# Editing a minibinder against a DUF4166 protein

The target is a DUF4166 domain-containing protein from Alphaproteobacteria.

Target sequence: MRGVAKRVADTEGIPAHESDDATTDDRFRRLVARAAWDALPEDVRRRFAKPLSGTAVATYRGEIVWTRLSRAGWLLAQLCRLFGAPLPTSESGPAPAAVAVSADRKSGGQCWTRLYGRVRGHPQVIHSVKSFAGPSGLEEHIGAGFGMALTVTAEADALIFTSDHYFWQAAAVRLRIPRWLSPGTTVVTHQHLGSGRFAFDLKVTHPLLGELLNQHGLFRDA

The site is a face of β-strands, rich in small and aliphatic side chains, with loops and charged residues around its edge. The binder is a three-helix protein of 63 residues.

Starting binder: MLEKFREQLIEAIEKEGGYTPTNVKVAFKLVDIFYDLYPDISEEDMKHVKDELLDKFKKSNKQ

The two are predicted to dock like this:
Amino acid sequence: MRGVAKRVADTEGIPAHESDDATTDDRFRRLVARAAWDALPEDVRRRFAKPLSGTAVATYRGEIVWTRLSRAGWLLAQLCRLFGAPLPTSESGPAPAAVAVSADRKSGGQCWTRLYGRVRGHPQVIHSVKSFAGPSGLEEHIGAGFGMALTVTAEADALIFTSDHYFWQAAAVRLRIPRWLSPGTTVVTHQHLGSGRFAFDLKVTHPLLGELLNQHGLFRDA
Amino acid sequence: MLEKFREQLIEAIEKEGGYTPTNVKVAFKLVDIFYDLYPDISEEDMKHVKDELLDKFKKSNKQ
């Protein structure tokens, strides 16, 4: 029973994803103005429209060029570890890194697993889930019930994910973290570099304490 | 270093809903990448990590 037979049968119901969504996943595109999305480089659109049906896994390899925490950022990172939502640790020079993206069956979204290597010391594995839900249409769940609502914009050659607010969620309870208790604004940028390469930028900036975290990575399609 | 990687990988799997086929596939891909990144680690040690993951997967799917 191949894709042709499934299309004929689709008049009554939806079988497995392979027939209808095998080539694209529109959930990121729907969050971005159509003109801005269409102006993105094809490689960026492809990465964020790739269907992850079944057990499909997308991998990216590269290096983290730096991870910088301010003193206030370091204190935030210690608190985050205490509550089970670890932030990347400081890194003085380039270290190898990898990302794996897979489907998250619980939320219907995506699981993002990041491996940060170390030349010396301990490697770090950071796990988060992108859920296409909530008031902004996209949420990042970072552990221990903590998460952030994200807005997505496309500007020039980049997709940009910006925190709208942070929350804590358990079971049926969702609590919005007050602005004065938040770490400030998180901005993640997926910057096109051409030839199958992209930059990953993560910045957390507090309105009073300044930049708390700045991570820059260079990756390529695996 | 390998022991810490193994611990964090197992923790990530358990947080993401346990030893599903997808989670084990992700783990294996990350183990292969880790081995490529750290060639000083023996193939036998990486095999032990993979064997442990397979054992946990089989145990979880016994039900």

At the start, binder helix 1 lies along target H122 to H127, while helix 2 crosses target V57, T59, R61, A98, T113 and L115. All structures and outcomes here are computed, and none has been checked by experiment. Each mutant is built on, and compared with, the incumbent, the best design so far.

## Q8D

Binder Q8, in helix 1, touches target Q124 and V125 and hydrogen-bonds to the V125 backbone. With aspartate there, the mutant is a poorer predicted binder. D8 still meets V125, and binder A12 gains target H127, but the hydrogen bond disappears. Aspartate is shorter and lacks a side-chain donor, which probably explains the loss.

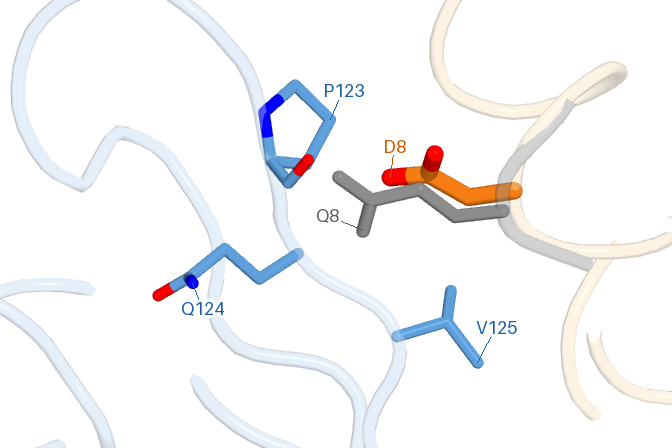
Q8D beside target P123, Q124 and V125, with the old side chain gray, the new one orange and target residues blue. Throughout, dashed lines are the polar contacts of just the one model drawn; the text counts only contacts that most of the models share.

## E7K, K29E and Y38D

Binder E7 has no lasting target contact, K29 rests against target V57 and T59, and Y38 touches target G117 and hydrogen-bonds to the R118 backbone. The mutant is a far poorer predicted binder. It cannot be placed reliably on the target, so contacts cannot show which charge change matters.

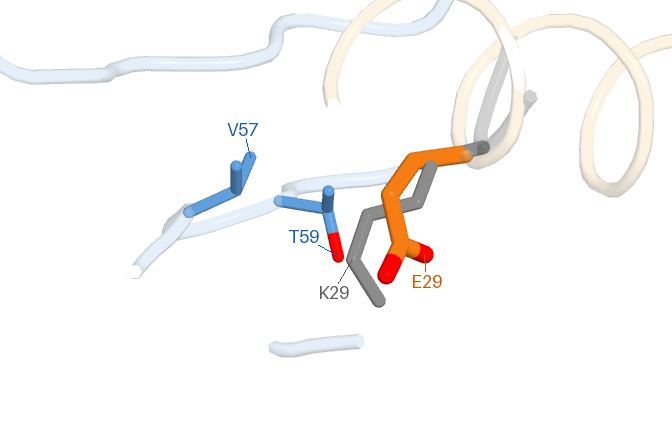
K29E with target V57 and T59.

## F5M

In helix 1, binder F5 lies against target L115 and V125. Methionine gives a better predicted binder, which becomes the incumbent. M5 touches target L115 and P123. Binder L9, V26 and L30 gain target V125, A100 and A98, respectively, while binder K25 loses its packing against T55. A flexible chain in place of the rigid ring may let both helices settle onto the strands.

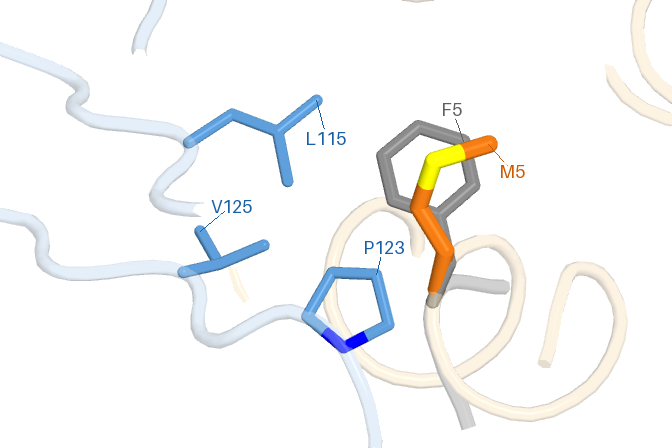
F5M among target L115, P123 and V125.

## K25Q, F34L and L37F

All three edits fall in helix 2. Binder K25 touches target V57 and hydrogen-bonds to the T55 backbone, F34 spans target P96, L115, Y116, G117 and P123, and L37 meets target R61 and P96. The result is a far poorer predicted binder. Q25 loses the hydrogen bond, L34 retains only L115, and F37 trades R61 for A97. Leucine probably underfills the space left by F34, though no edit is isolated.

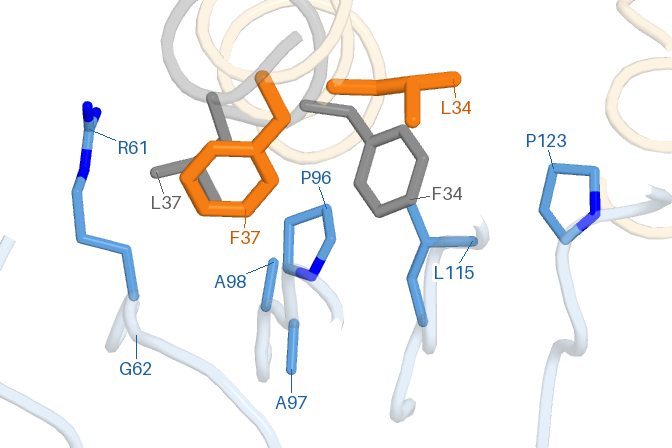
F34L and L37F near target R61, P96, A97, L115 and P123.

## R6K, H48Y and V49I

Binder R6 in helix 1, and H48 and V49 in helix 3, make no persistent contact with the target. This mutant is a better predicted binder, and all three edits carry forward. The new side chains also stay off the target, although binder Q8 gains a hydrogen bond to target H122. Altered packing within the binder might contribute, but the contacts leave the cause unclear.

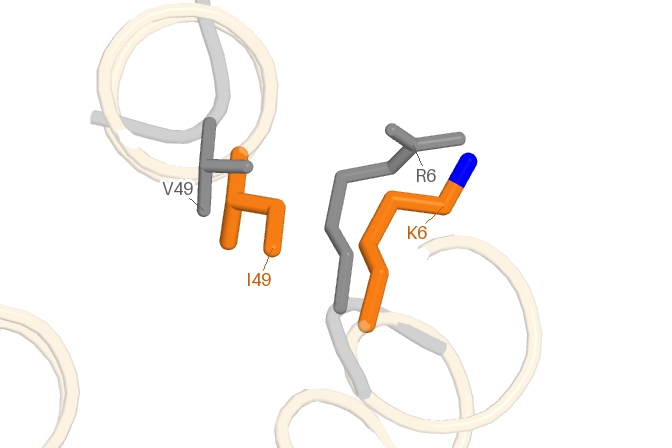
R6K and V49I, with no target residue close enough to draw.

## L30F

Binder L30, midway along helix 2, nestles against target A98, V99, A100, T113 and L115. Phenylalanine makes a far poorer predicted binder, with no dependable bound arrangement. The ring is probably too bulky or too rigid for a spot where the helix lies close to the strands.

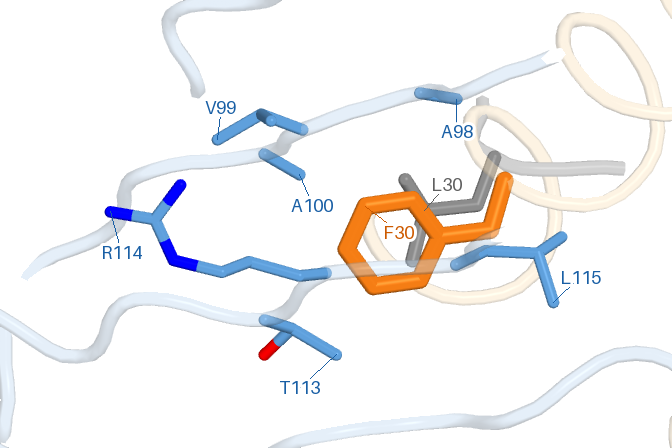
L30F laid onto the earlier design's pose, near target A98, V99, A100, T113 and L115.

## Y38D

In the loop after helix 2, binder Y38 now touches target P96 and hydrogen-bonds to the R118 backbone. The aspartate mutant is a comparable predicted binder, and the incumbent stays. D38 only grazes P96, so the ring and its hydrogen bond seem dispensable. That points toward E7K or K29E in the earlier triple mutant, although the background has since changed.

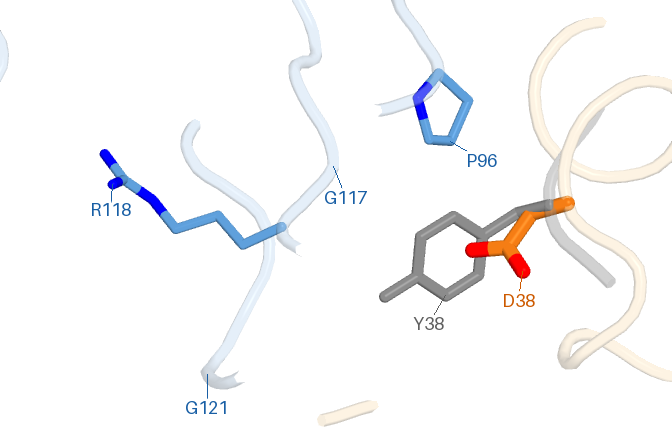
Y38D near target P96, G117, R118 and G121.

## A12Y, K15T and K29H

Binder A12 touches target H127, K15 brushes target G84 and H127, and K29 lies across target V57 and T59. Together the edits yield a poorer predicted binder. Y12 adds target T113, T15 leaves the interface, and H29 keeps the same partners. Binder E16 loses target C111 but also escapes the like charge of D104. These mixed changes offer no clear explanation.

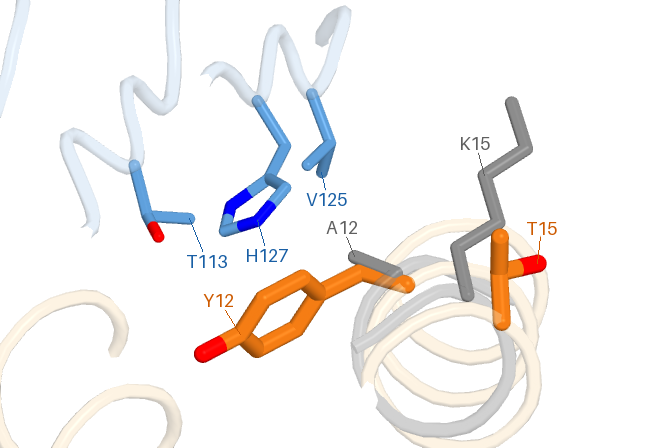
A12Y and K15T near target T113, V125 and H127, with the old binder laid onto the new pose.

## M5L, L9V and L30V

Binder M5 meets target L115 and P123, L9 meets target V125, and L30 covers the central patch around target A98 and T113. The mutant is a far poorer predicted binder. L5 keeps its partners, but V9 hardly reaches V125, and V30 holds only A100 and L115. The valines probably leave gaps, and their β-branching suits helices less well, but their separate effects are unknown.

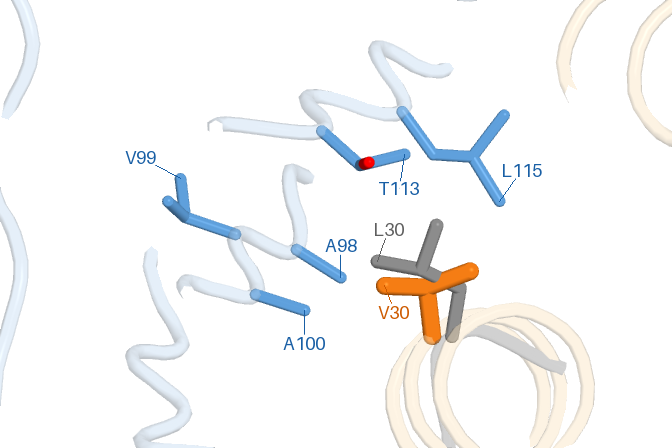
L30V near target A98, V99, A100, T113 and L115, with the old binder laid onto the new pose.

## K62E

Binder K62, at the end of helix 3, has no regular partner on the target. Reversing its charge leaves an about equally good predicted binder, and the edit is not kept. E62 also stays clear of the target, which likely explains the indifference.

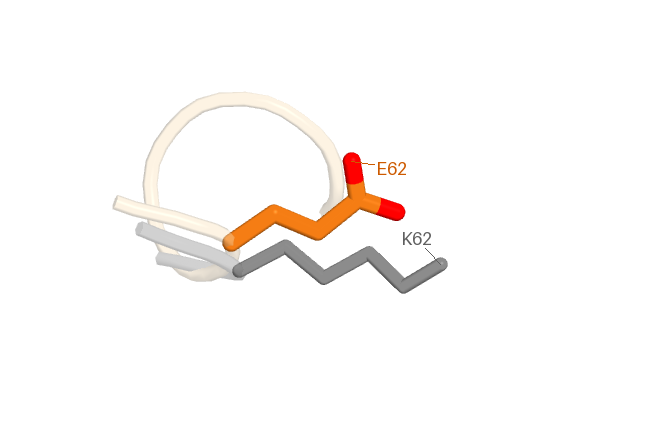
K62E, with no target residue near enough to show.

## K25T, I33L and F34L

Binder K25 bonds to the target T55 backbone and touches V57, I33 contacts target T59, R61 and A98, and F34 fills the region between target P96 and P123. This combination is a far poorer predicted binder. T25 loses the bond, L33 keeps its partners, and L34 again reaches only L115. Binder Q8 also loses its bond to target H122. Both mutants containing F34L also replace K25, so either position, or both, could be responsible.

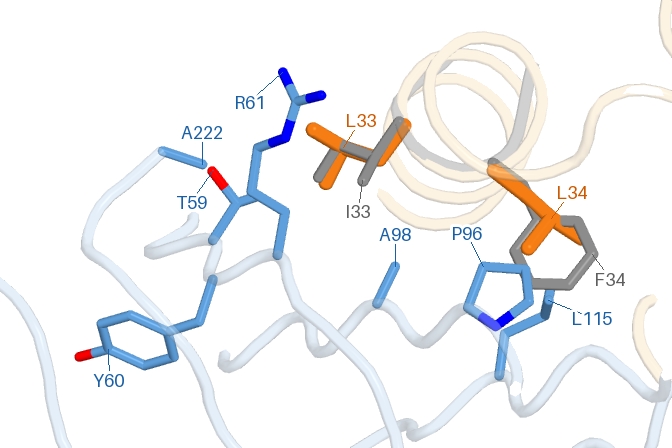
I33L and F34L with target T59, R61, P96, A98 and L115.

## Q8W

Binder Q8 now hydrogen-bonds to target H122 and to the backbones of P123 and V125. With tryptophan, the design is a far poorer predicted binder. W8 lies along target H122 to V125 but forms none of those bonds, and binder L9 loses V125. Taken with Q8D, this suggests that the exposed backbone favors glutamine's amide, and that bulk is no substitute.

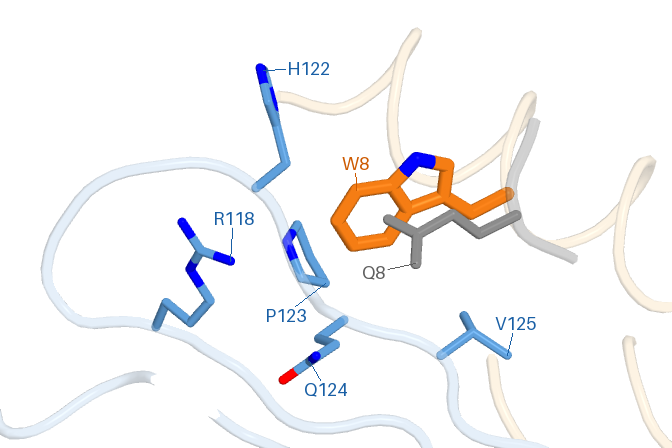
Q8W beside target H122, P123, Q124 and V125.

## K15R, L30M and L37V

Binder K15 skims target G84 and H127, L30 occupies the central patch, and L37 touches target R61 and P96. A far poorer predicted binder results. R15 remains marginal, M30 keeps leucine's partners and adds target R114, and V37 loses R61. Binder F34 moves off target P123 and gains A97 and A98. Helix 2 may sit less comfortably, but no single edit can be blamed.

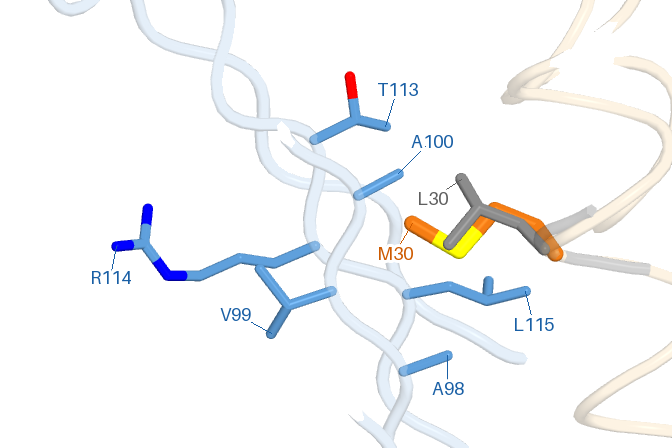
L30M against target A98, V99, A100, T113, R114 and L115.

## L9I

Binder L9, in helix 1, leans on target V125. Its isomer isoleucine gives a poorer predicted binder. I9 scarcely reaches V125, and binder Q8 loses its bond to the target P123 backbone. As with valine, branching close to the backbone seems to leave too little bulk where the target lies.

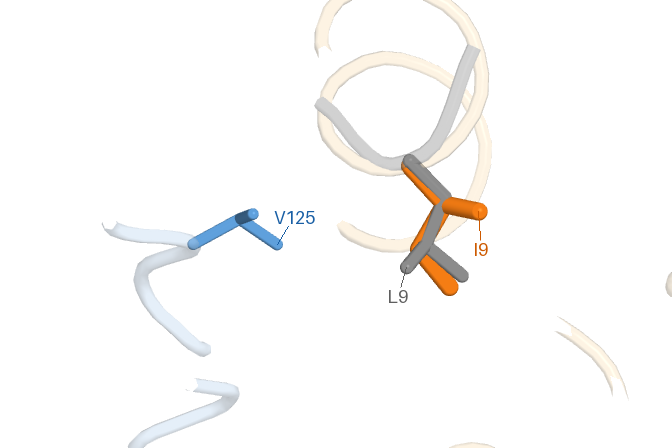
L9I next to target V125.

## E16D, L30E and Y38L

Binder E16 touches target D104, C111 and H127, hydrogen-bonding to the last. Binder L30 covers the central patch, and Y38 contacts target P96 and the R118 backbone. The mutant is a far poorer predicted binder, and its position on the target is uncertain. Burying a charge at position 30 is the likeliest cause, though that edit is not tested alone.

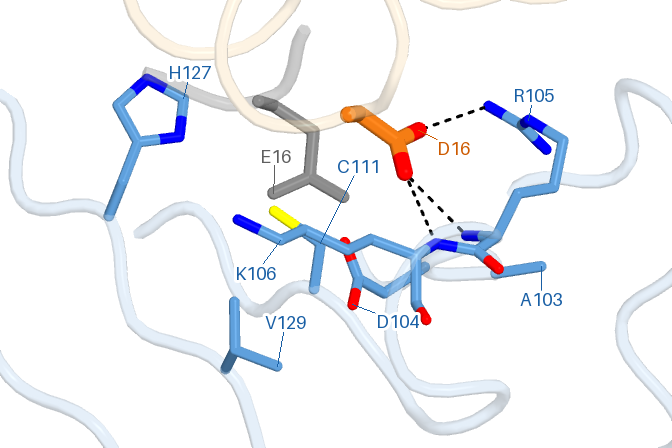
E16D from the triple mutant, near target D104, K106, C111 and H127.

## E16D

Binder E16 sits close to the like charge of target D104 while contacting C111 and H127. Shortening it to aspartate, with no other edit, produces a poorer predicted binder. D16 keeps its bond to H127 and remains near the charge of D104, but no longer packs against D104 or C111. Binder A12 also loses H127. The edit appears to sacrifice packing without relieving repulsion.

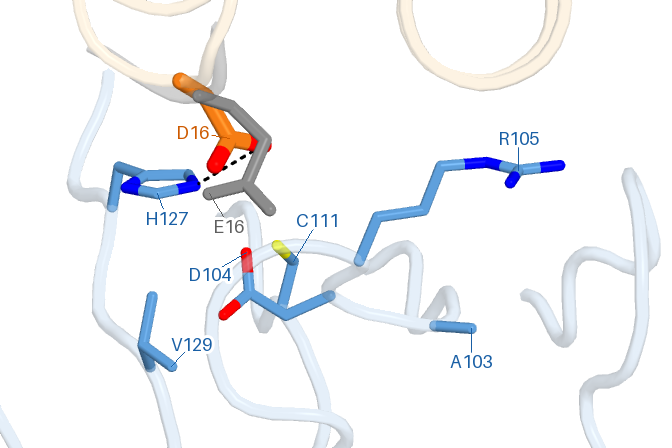
E16D alone, near target D104, C111, H127 and V129.

## N23Q, Y38D and S60H

Binder N23 in helix 2 and S60 in helix 3 have no stable target contacts, while Y38 meets target P96 and the R118 backbone. The mutant is a better predicted binder and becomes the incumbent. Q23 stays off the target, and D38 touches P96. H60 hydrogen-bonds to target D104, makes a backbone hydrogen bond with K106 and rests against H127.

The pose also shifts. Binder K4 and M5 lose their contacts, while D45 and Y48 of helix 3 arrive at target P123, with Y48 also reaching H122. H60 plausibly anchors this arrangement, but the gain belongs to the three edits together.

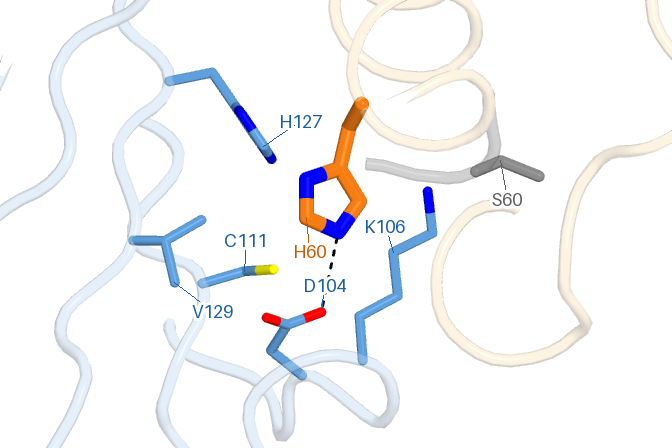
S60H near target D104, K106 and H127, with the old binder laid onto the new pose.

## K62E in the shifted pose

Binder K62 now lightly touches target K106. With glutamate, the mutant is again a similar predicted binder, and the incumbent stands. E62 only brushes K106, and binder L53 gains target L115. The opposite charges are probably too loosely associated to matter.

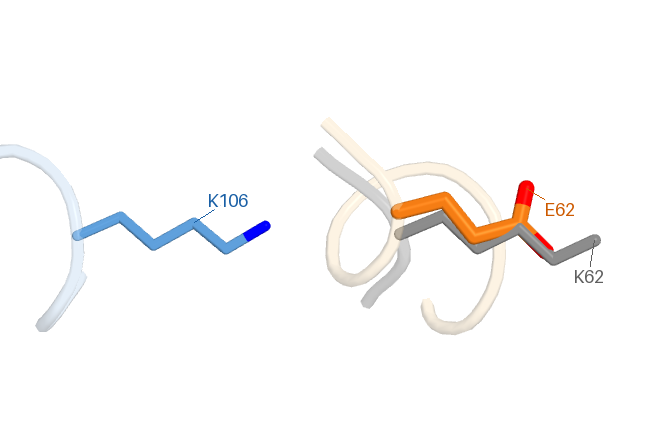
K62E beside target K106.

## The final design

The best design carries F5M, R6K, N23Q, Y38D, H48Y, V49I and S60H. It is a far better predicted binder than the start, with a confidently modelled interface formed mainly by helices 2 and 3.

Final binder: MLEKMKEQLIEAIEKEGGYTPTQVKVAFKLVDIFYDLDPDISEEDMKYIKDELLDKFKKHNKQ

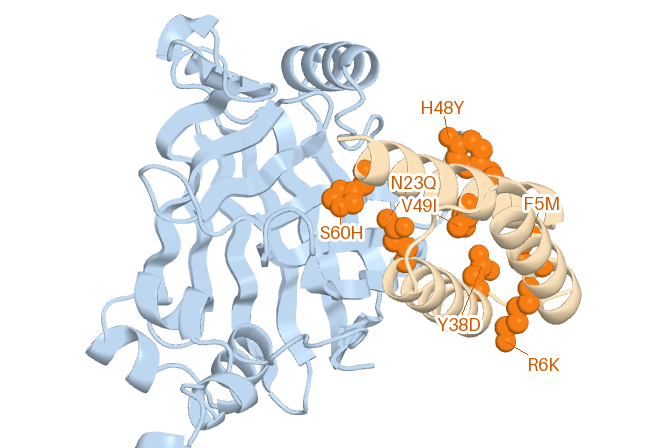
The final complex, with the target pale blue, the binder pale orange and side chains that differ from the start as orange spheres.

## What this target wants

The predictions favor a helix whose hydrophobic side chains closely fit the strands. Binder position 30 favors leucine over target A98, A100 and T113: phenylalanine alone, and valine, methionine or glutamate in combinations, all give far poorer predicted binders. An aromatic F34 appears to suit the P96 and L115 region, with binder V26, I33 and L37 completing the nonpolar face. At its margins, binder K25 bonds to the target T55 backbone, K29 lies across V57 and T59, and D36 forms a salt bridge with R61.

The models also favor a second helix along target H122 to H127. When helix 1 fills that role, they prefer flexible M5, hydrogen-bonding Q8, leucine at position 9 and the longer acid at 16. In the final pose helix 3 takes over. Binder Y48 bonds to target H122, I49 meets L115 and P123, and E52, L53, K56 and F57 cover V125 and H127. Polar anchors flank this stretch, with binder D45 pairing with target R118 and H60 with D104. Y48 and I49 lie off the interface when first introduced, so a residue's role can change with the pose.

The predictions argue against changing the size or charge of the central leucine, shortening side chains that pack against the strands, or giving up the backbone hydrogen bonds of K25 and, in the earlier pose, Q8. They tolerate acidic residues at the peripheral binder positions 38 and 62.